Side-chain variation in a nanobody against a nuclear transport factor 2 family protein

The starting design is a 124-residue nanobody (VHH) that sits across a helix and the neighbouring strands of a nuclear transport factor 2 family protein from Sphingomonadaceae. All structures and outcomes described here are computed rather than measured, and real binding may differ.

Target sequence: MPEEPFTPAEMERLRDLLVRDEIMQCLYRYARGLDRHDDDLIASAFWPDAEVNYLEDFSGPRDPFVDWGNELHESKYEIHQHHLTTQNIDVDGDVAHVESYVIYMLRSPEKLQYLGSGRYIDKCERRDGVWRIALREFVPEMRIAVEDGSSYERADPPGPSFWDRRDISYQRPMRRRNGEE

Starting design: QWQLVESGGGLVQAGGSLRLSCTASGRKFYVLAIGWYRQTAGNEREWVAYIASNGTTNYADSVKGRFTISRDNAKNTVYLQMNSLKPEDTAVYYCAAGFIMQGFYDDPDDYDSWGQGTPVTVSS

Co-folded model of the target and the binder:
Amino acid sequence: MPEEPFTPAEMERLRDLLVRDEIMQCLYRYARGLDRHDDDLIASAFWPDAEVNYLEDFSGPRDPFVDWGNELHESKYEIHQHHLTTQNIDVDGDVAHVESYVIYMLRSPEKLQYLGSGRYIDKCERRDGVWRIALREFVPEMRIAVEDGSSYERADPPGPSFWDRRDISYQRPMRRRNGEE
Amino acid sequence: QWQLVESGGGLVQAGGSLRLSCTASGRKFYVLAIGWYRQTAGNEREWVAYIASNGTTNYADSVKGRFTISRDNAKNTVYLQMNSLKPEDTAVYYCAAGFIMQGFYDDPDDYDSWGQGTPVTVSS
Repeated sequence: MPEEPFTPAEMERLRDLLVRDEIMQCLYRYARGLDRHDDDLIASAFWPDAEVNYLEDFSGPRDPFVDWGNELHESKYEIHQHHLTTQNIDVDGDVAHVESYVIYMLRSPEKLQYLGSGRYIDKCERRDGVWRIALREFVPEMRIAVEDGSSYERADPPGPSFWDRRDISYQRPMRRRNGEE
Repeated sequence: QWQLVESGGGLVQAGGSLRLSCTASGRKFYVLAIGWYRQTAGNEREWVAYIASNGTTNYADSVKGRFTISRDNAKNTVYLQMNSLKPEDTAVYYCAAGFIMQGFYDDPDDYDSWGQGTPVTVSS
């Protein structure tokens, strides 16, 4: 324990850091949920009445958006990853405005590969002590087609990555995988 | 993944109207963008109109004000209402469906599935 208690200014800064962490974890639940096809985890990032706007590609409330996003990734891609990068978080009471840069990696079953970027512009709201997205505007900025050169390949059937509870990331406690694969 | 069937083509006099239909078999029609294209003999396929999954529409300049695209998600169907038809509208009309993300809705390469085509002839 520190020998001195935190000052009032330091305590206020600590409370602000806790809020920022909760917002970041909310956005990380979205990215993980999307990439693991975990609908409950995706939905947990948004208020039930949230408005989601991906320009002409999708516009609507949370539950249709969750369905749309999973259908997109299931039907068009065999590998997809969303990496949240730089985040700018502006907290004002029970409202926060968040800009999250995203880099995403996609591969189709035909081995067409894409590296894309954009920004999630989110209004997050605190309701009953919990932060979730209330409004999302996606700003797509770049997508680069990458010729199929190489990727990590494992024997068919599937390797170590799954879109369901078989994925090792769900194992609690985590155990060493059987090397027989 | 989606199979498309066009209908409603035929012979019509100049100034007349036709309504084309494009019906998709498959699940989750609401995620699809639908485009209409047309092709005349000896020419490249021409974009006519699209309707995005969110209902946004757009039209080629040559048909703007005369053609209207609409969708009925309950019937998995998109309609192209063609009014004030001209002889230069004579073509085979194709519908195309795509699950488009960050693409160009008037670019045929962004569409995943194509119908067989329905001929439209506009007599003078």

Residues are numbered sequentially along each chain, not by an antibody scheme. The binder's CDR1 meets D67, W68 and E71 on the target helix, while CDR2 lies along target L55, E56 and D57. CDR3 spans both regions and reaches target Y104, F138, P140 and R143 on the strands. Each mutant is compared with the parent sequence, meaning the best design at that point.

1. Q102M changes a CDR3 glutamine that hydrogen-bonds to target Y104, rests against P140 and bonds through its backbone to D57. After this mutation, the binder is predicted to hold the target more loosely than the parent sequence does. No reliable pose emerges, but methionine lacks the amide that presumably secures target Y104.

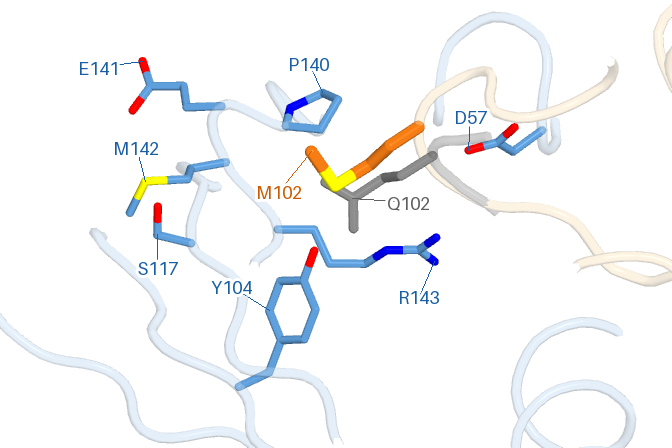
Q102M, with the old side chain gray, the new one orange and target residues, including D57, Y104 and P140, blue. In every panel, a dashed line is a polar contact in that particular model; some don't hold up in repeat predictions, and the text doesn't count them.

2. F99G removes a CDR3 ring that lies against target W68, E71, L72 and K76. Predicted affinity goes down. The mutant cannot be placed with confidence, though glycine probably leaves the helix uncovered and loosens the loop.

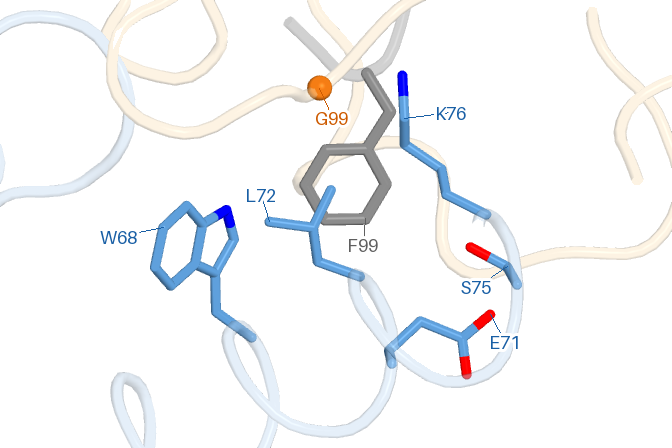
F99G beside target W68, E71, L72 and K76.

3. S53T adds a methyl group to a CDR2 serine that hydrogen-bonds to the backbone of target D57. We would expect binding on par with that of the parent sequence, which is kept. Threonine bonds to the backbones of both target E56 and D57. Binder Y30 gains packing while F99 trades some contacts, so the changes may cancel.

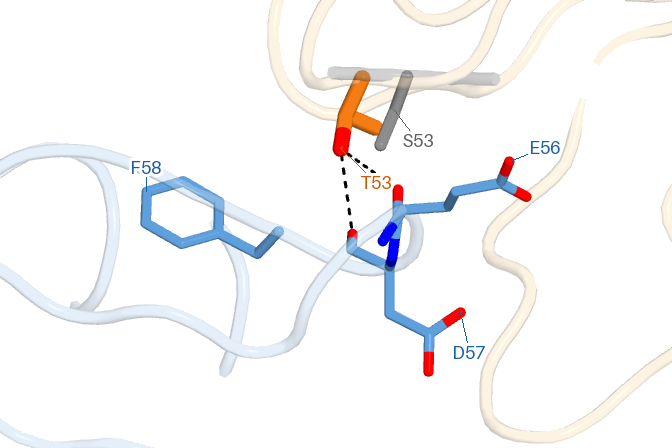
S53T beside target E56, D57 and F58.

4. M101K replaces a CDR3 methionine that nestles among target Y54, D57, W68, L72 and F138 and makes a backbone hydrogen bond to R143. The modelled binder holds on about as tightly as the parent sequence, and the mutation is not retained. Lysine lies near the like charge of target R143, and CDR2 loses contacts. New CDR1 packing on target P64 and D67 may compensate, but the contacts do not readily explain this tolerance.

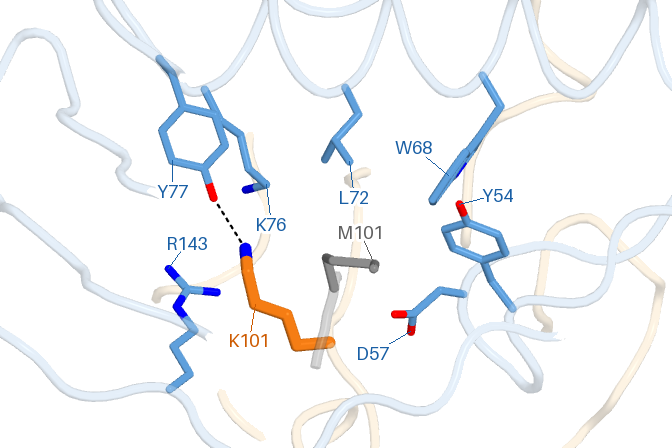
M101K among target Y54, D57, W68, L72 and R143.

5. F99L/Y105K alters two CDR3 aromatics, the phenylalanine on the target helix and a tyrosine that leans on target E56 and hydrogen-bonds to D57. Computed affinity falls. With both changed together and no dependable pose, the loss cannot be assigned to either.

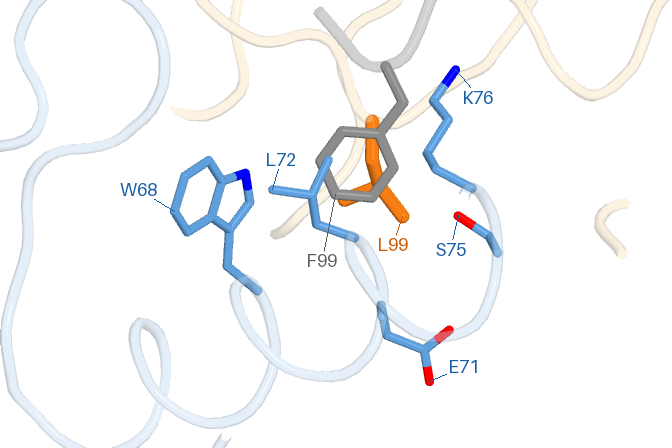
F99L beside target W68, E71, L72 and K76.

6. Y30R exchanges a CDR1 tyrosine that hydrogen-bonds to target D67. We would expect weaker binding than that of the parent sequence. The new contacts are uncertain, but the result suggests that an opposite charge near target D67 does not replace the tyrosine's fit.

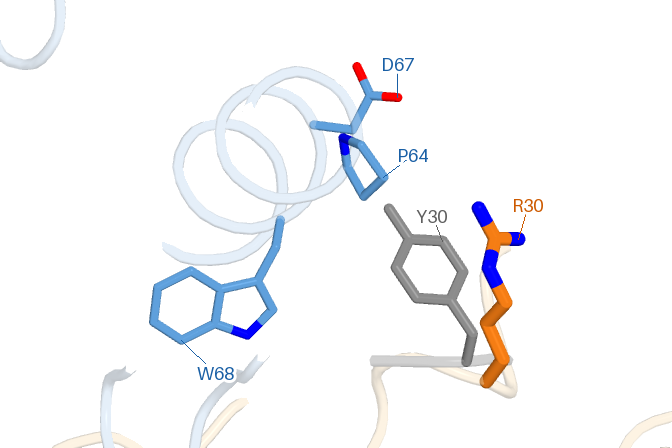
Y30R beside target P64, D67 and W68.

7. S53R puts arginine in place of the serine bonded to the backbone of target D57. The binder is predicted to hold on more loosely than the parent sequence. Its placement is unresolved, although the tolerance of threonine suggests that this site suits a small hydroxyl group better than a long, charged chain.

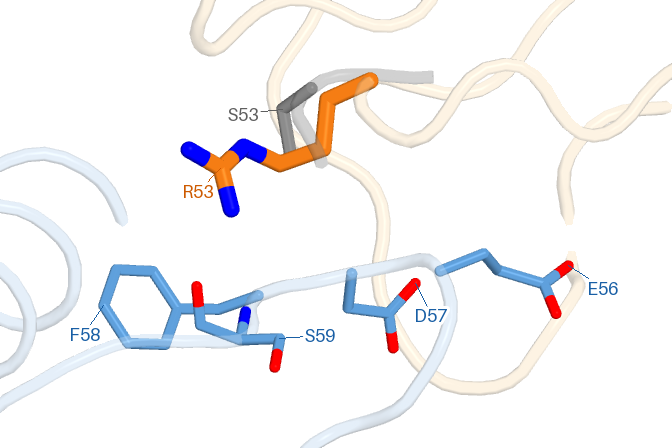
S53R beside target E56, D57, F58 and S59.

8. K28N shortens and neutralises a CDR1 lysine that touches target E71 and forms a salt bridge with D67. Predicted affinity drops. Without a trustworthy structure, the loss of reach towards these acids, perhaps together with the charge, is only a plausible cause.

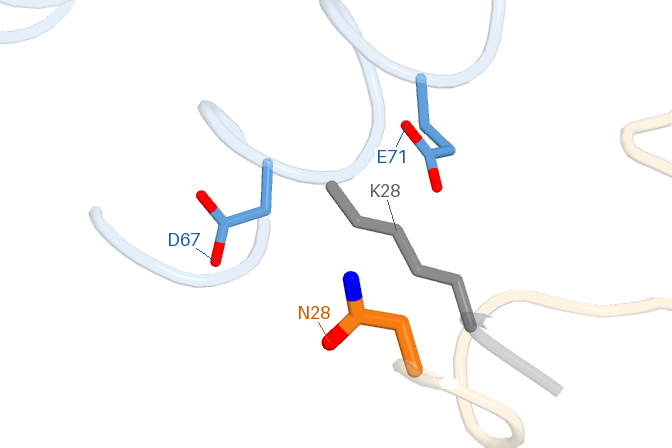
K28N beside target D67 and E71.

9. Y30F/Y105W replaces two tyrosines, which hydrogen-bond to target D67 and D57 respectively. We would expect binding far weaker than that of the parent sequence. The complex is too uncertain to inspect. Both positions remain aromatic, so the missing hydroxyls or tryptophan's bulk may be responsible, but neither mutation is tested alone.

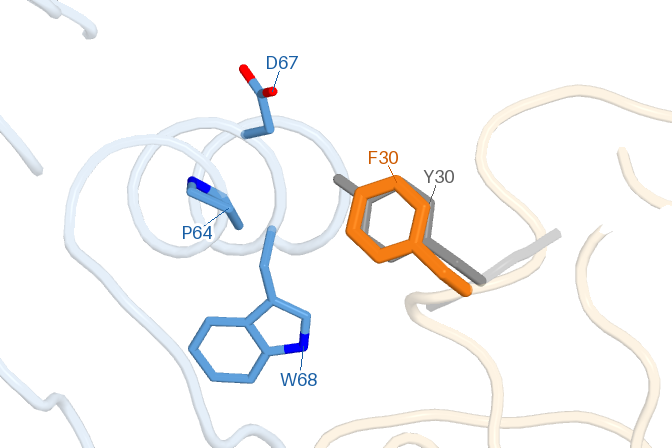
Y30F beside target P64, D67 and W68.

10. R27Y substitutes a CDR1 arginine that forms a salt bridge with target E71. The predicted hold on the target is looser than that of the parent sequence. No clear binding geometry results, but removing a positive charge plausibly reduces attraction to the acidic helix.

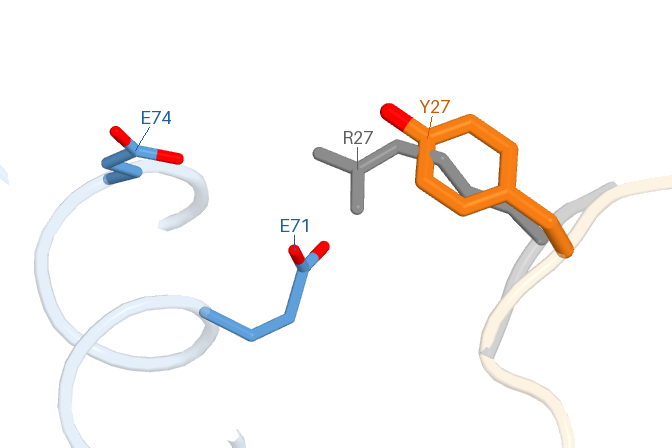
R27Y, laid onto the parent's pose, beside target E71 and E74.

11. F99V places a branched aliphatic side chain where the ring contacts target W68, E71, L72 and K76. Computed affinity goes up, and this mutant becomes the parent sequence. Valine keeps the packing on target W68, E71 and L72 and the backbone hydrogen bond to K76. Binder Y30 now reaches target P64, and binder V31 reaches target D67 and E71, suggesting that a compact hydrophobic residue lets CDR1 settle against the helix.

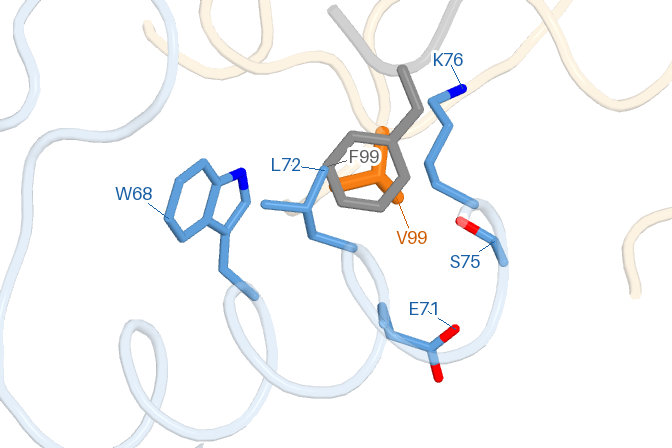
F99V beside target W68, E71, L72 and K76.

12. V99S introduces a small polar residue where valine covers target W68, E71 and L72. We would expect much weaker binding than that of the new parent sequence. The pose is unreliable, but, as with glycine, the likely problem is too little nonpolar surface against the helix.

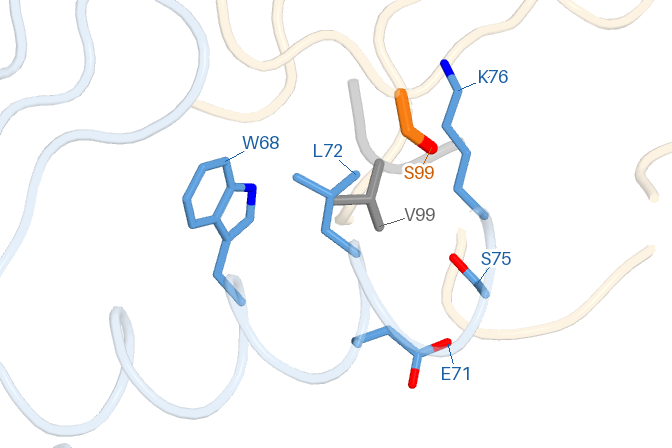
V99S beside target W68, E71, L72 and K76.

13. Y105L replaces the tyrosine that rests on target E56 and hydrogen-bonds to D57. The binder is predicted to hold on less tightly than the parent sequence. Leucine preserves the packing but cannot make the hydrogen bond, which probably accounts for the difference.

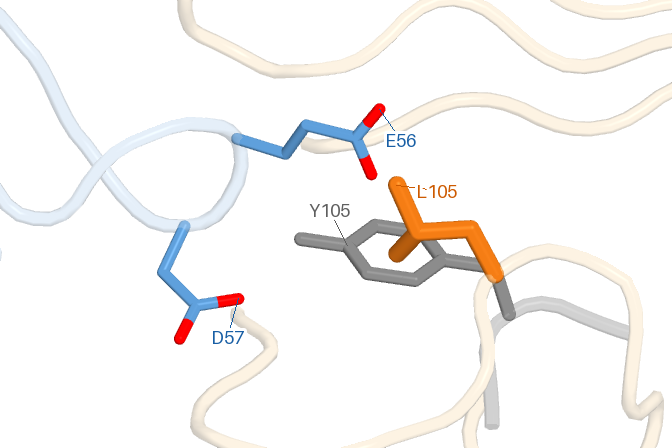
Y105L beside target E56 and D57.

14. I100P changes a CDR3 isoleucine that only grazes target D57, W68 and L72. Modelled affinity goes down. Proline itself just brushes target D57 and K76, but its binder neighbour M101 loses packing on target Y54, W68 and F138. The constrained backbone probably reshapes the loop, at a cost that a new salt bridge from binder D110 to target K76 does not repay.

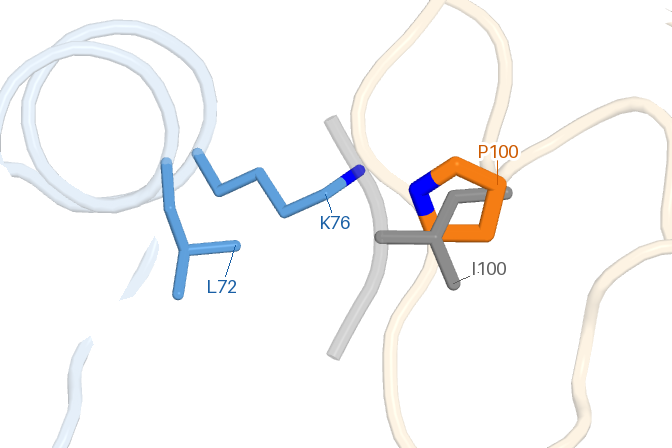
I100P beside target L72 and K76.

15. M101F puts a ring in place of the methionine lying among target Y54, D57, W68, L72 and F138. We would expect stronger binding than that of the parent sequence, and the mutation is carried forward with F99V. Phenylalanine gives up contact with target D57 and the backbone bond to R143, but keeps the other partners and adds target Y104. Binder Q102 and Y105 also gain contacts. A rigid ring probably fills this largely aromatic pocket more completely.

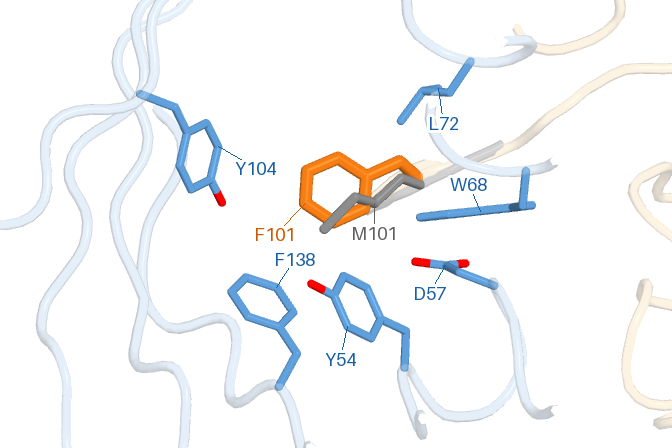
M101F among target Y54, W68, L72, Y104 and F138.

16. N54S/D110E alters a CDR2 asparagine, which touches target E56 and bonds to the L55 backbone, and a CDR3 aspartate whose backbone bonds to target K76. The binder is predicted to hold on more tightly than the parent sequence, and both mutations are kept. Serine bonds to the backbone of target E56 and lies against E56 and F58, while the longer glutamate adds a salt bridge to target K76. These gains appear to outweigh the bonds that binder S53 and Y105 lose to the target backbone, though neither mutation can be credited separately.

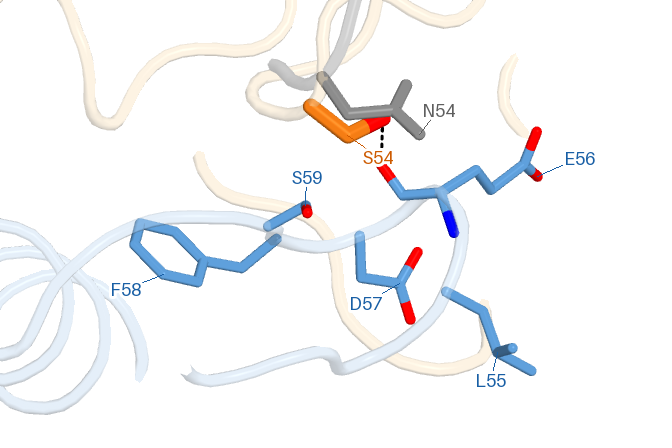
N54S beside target L55, E56, D57 and F58.

17. K28H replaces the lysine that now lies against target D67 and pairs with its charge. Predicted affinity holds steady, and the parent sequence is unchanged. Histidine contacts target D67 and E71 without a salt bridge, while binder R27 gains one with target E74, which may offset the loss.

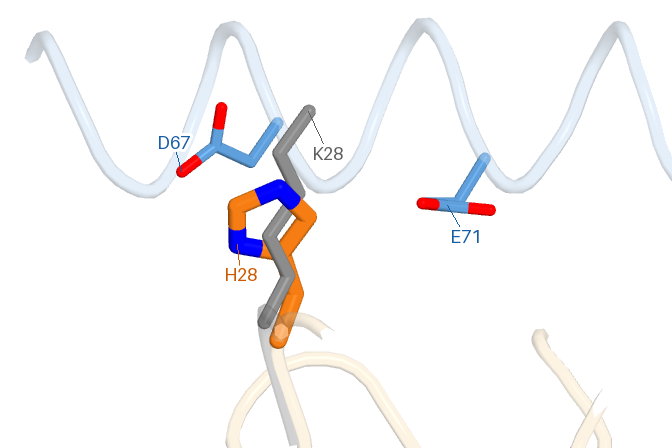
K28H beside target D67 and E71.

The highest-ranked design in the series is F99V/M101F/N54S/D110E. It is predicted to bind far more strongly than the starting design, and its interface is modelled with confidence.

Final design: QWQLVESGGGLVQAGGSLRLSCTASGRKFYVLAIGWYRQTAGNEREWVAYIASSGTTNYADSVKGRFTISRDNAKNTVYLQMNSLKPEDTAVYYCAAGVIFQGFYDDPDEYDSWGQGTPVTVSS

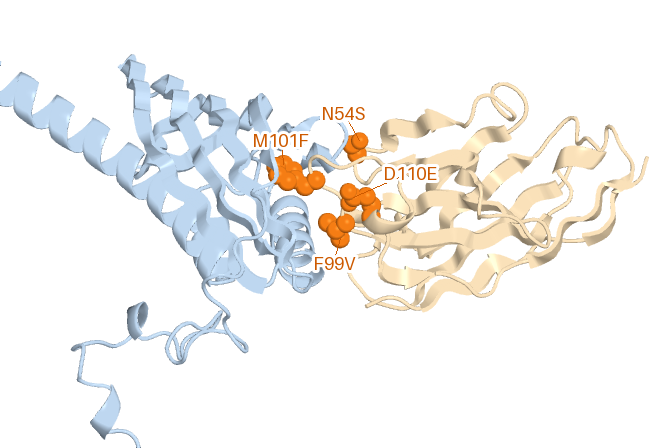
The final complex, with the target pale blue, the binder pale orange and the side chains that differ from the start as orange spheres.

Against this target, the predictions favour a hydrophobic CDR3 centre surrounded by polar contacts. Binder position 99 does best with compact valine against target W68 and L72, and position 101 with phenylalanine in the pocket lined by target W68, L72, Y104 and F138. Beside them, binder Q102 and Y105 supply hydrogen bonds to target Y104 and D57. In CDR1, the acidic helix appears to prefer arginine at 27, lysine or histidine at 28 and tyrosine at 30. Serine or threonine suits binder position 53, and serine at 54 is favoured in combination with glutamate at 110, which joins binder D112 in pairing with target K76.

The predictions argue against glycine or serine at binder position 99, proline at 100 and nonpolar replacements at 102 or 105. They also disfavour arginine at 30 or 53, even though acidic target residues lie close to both.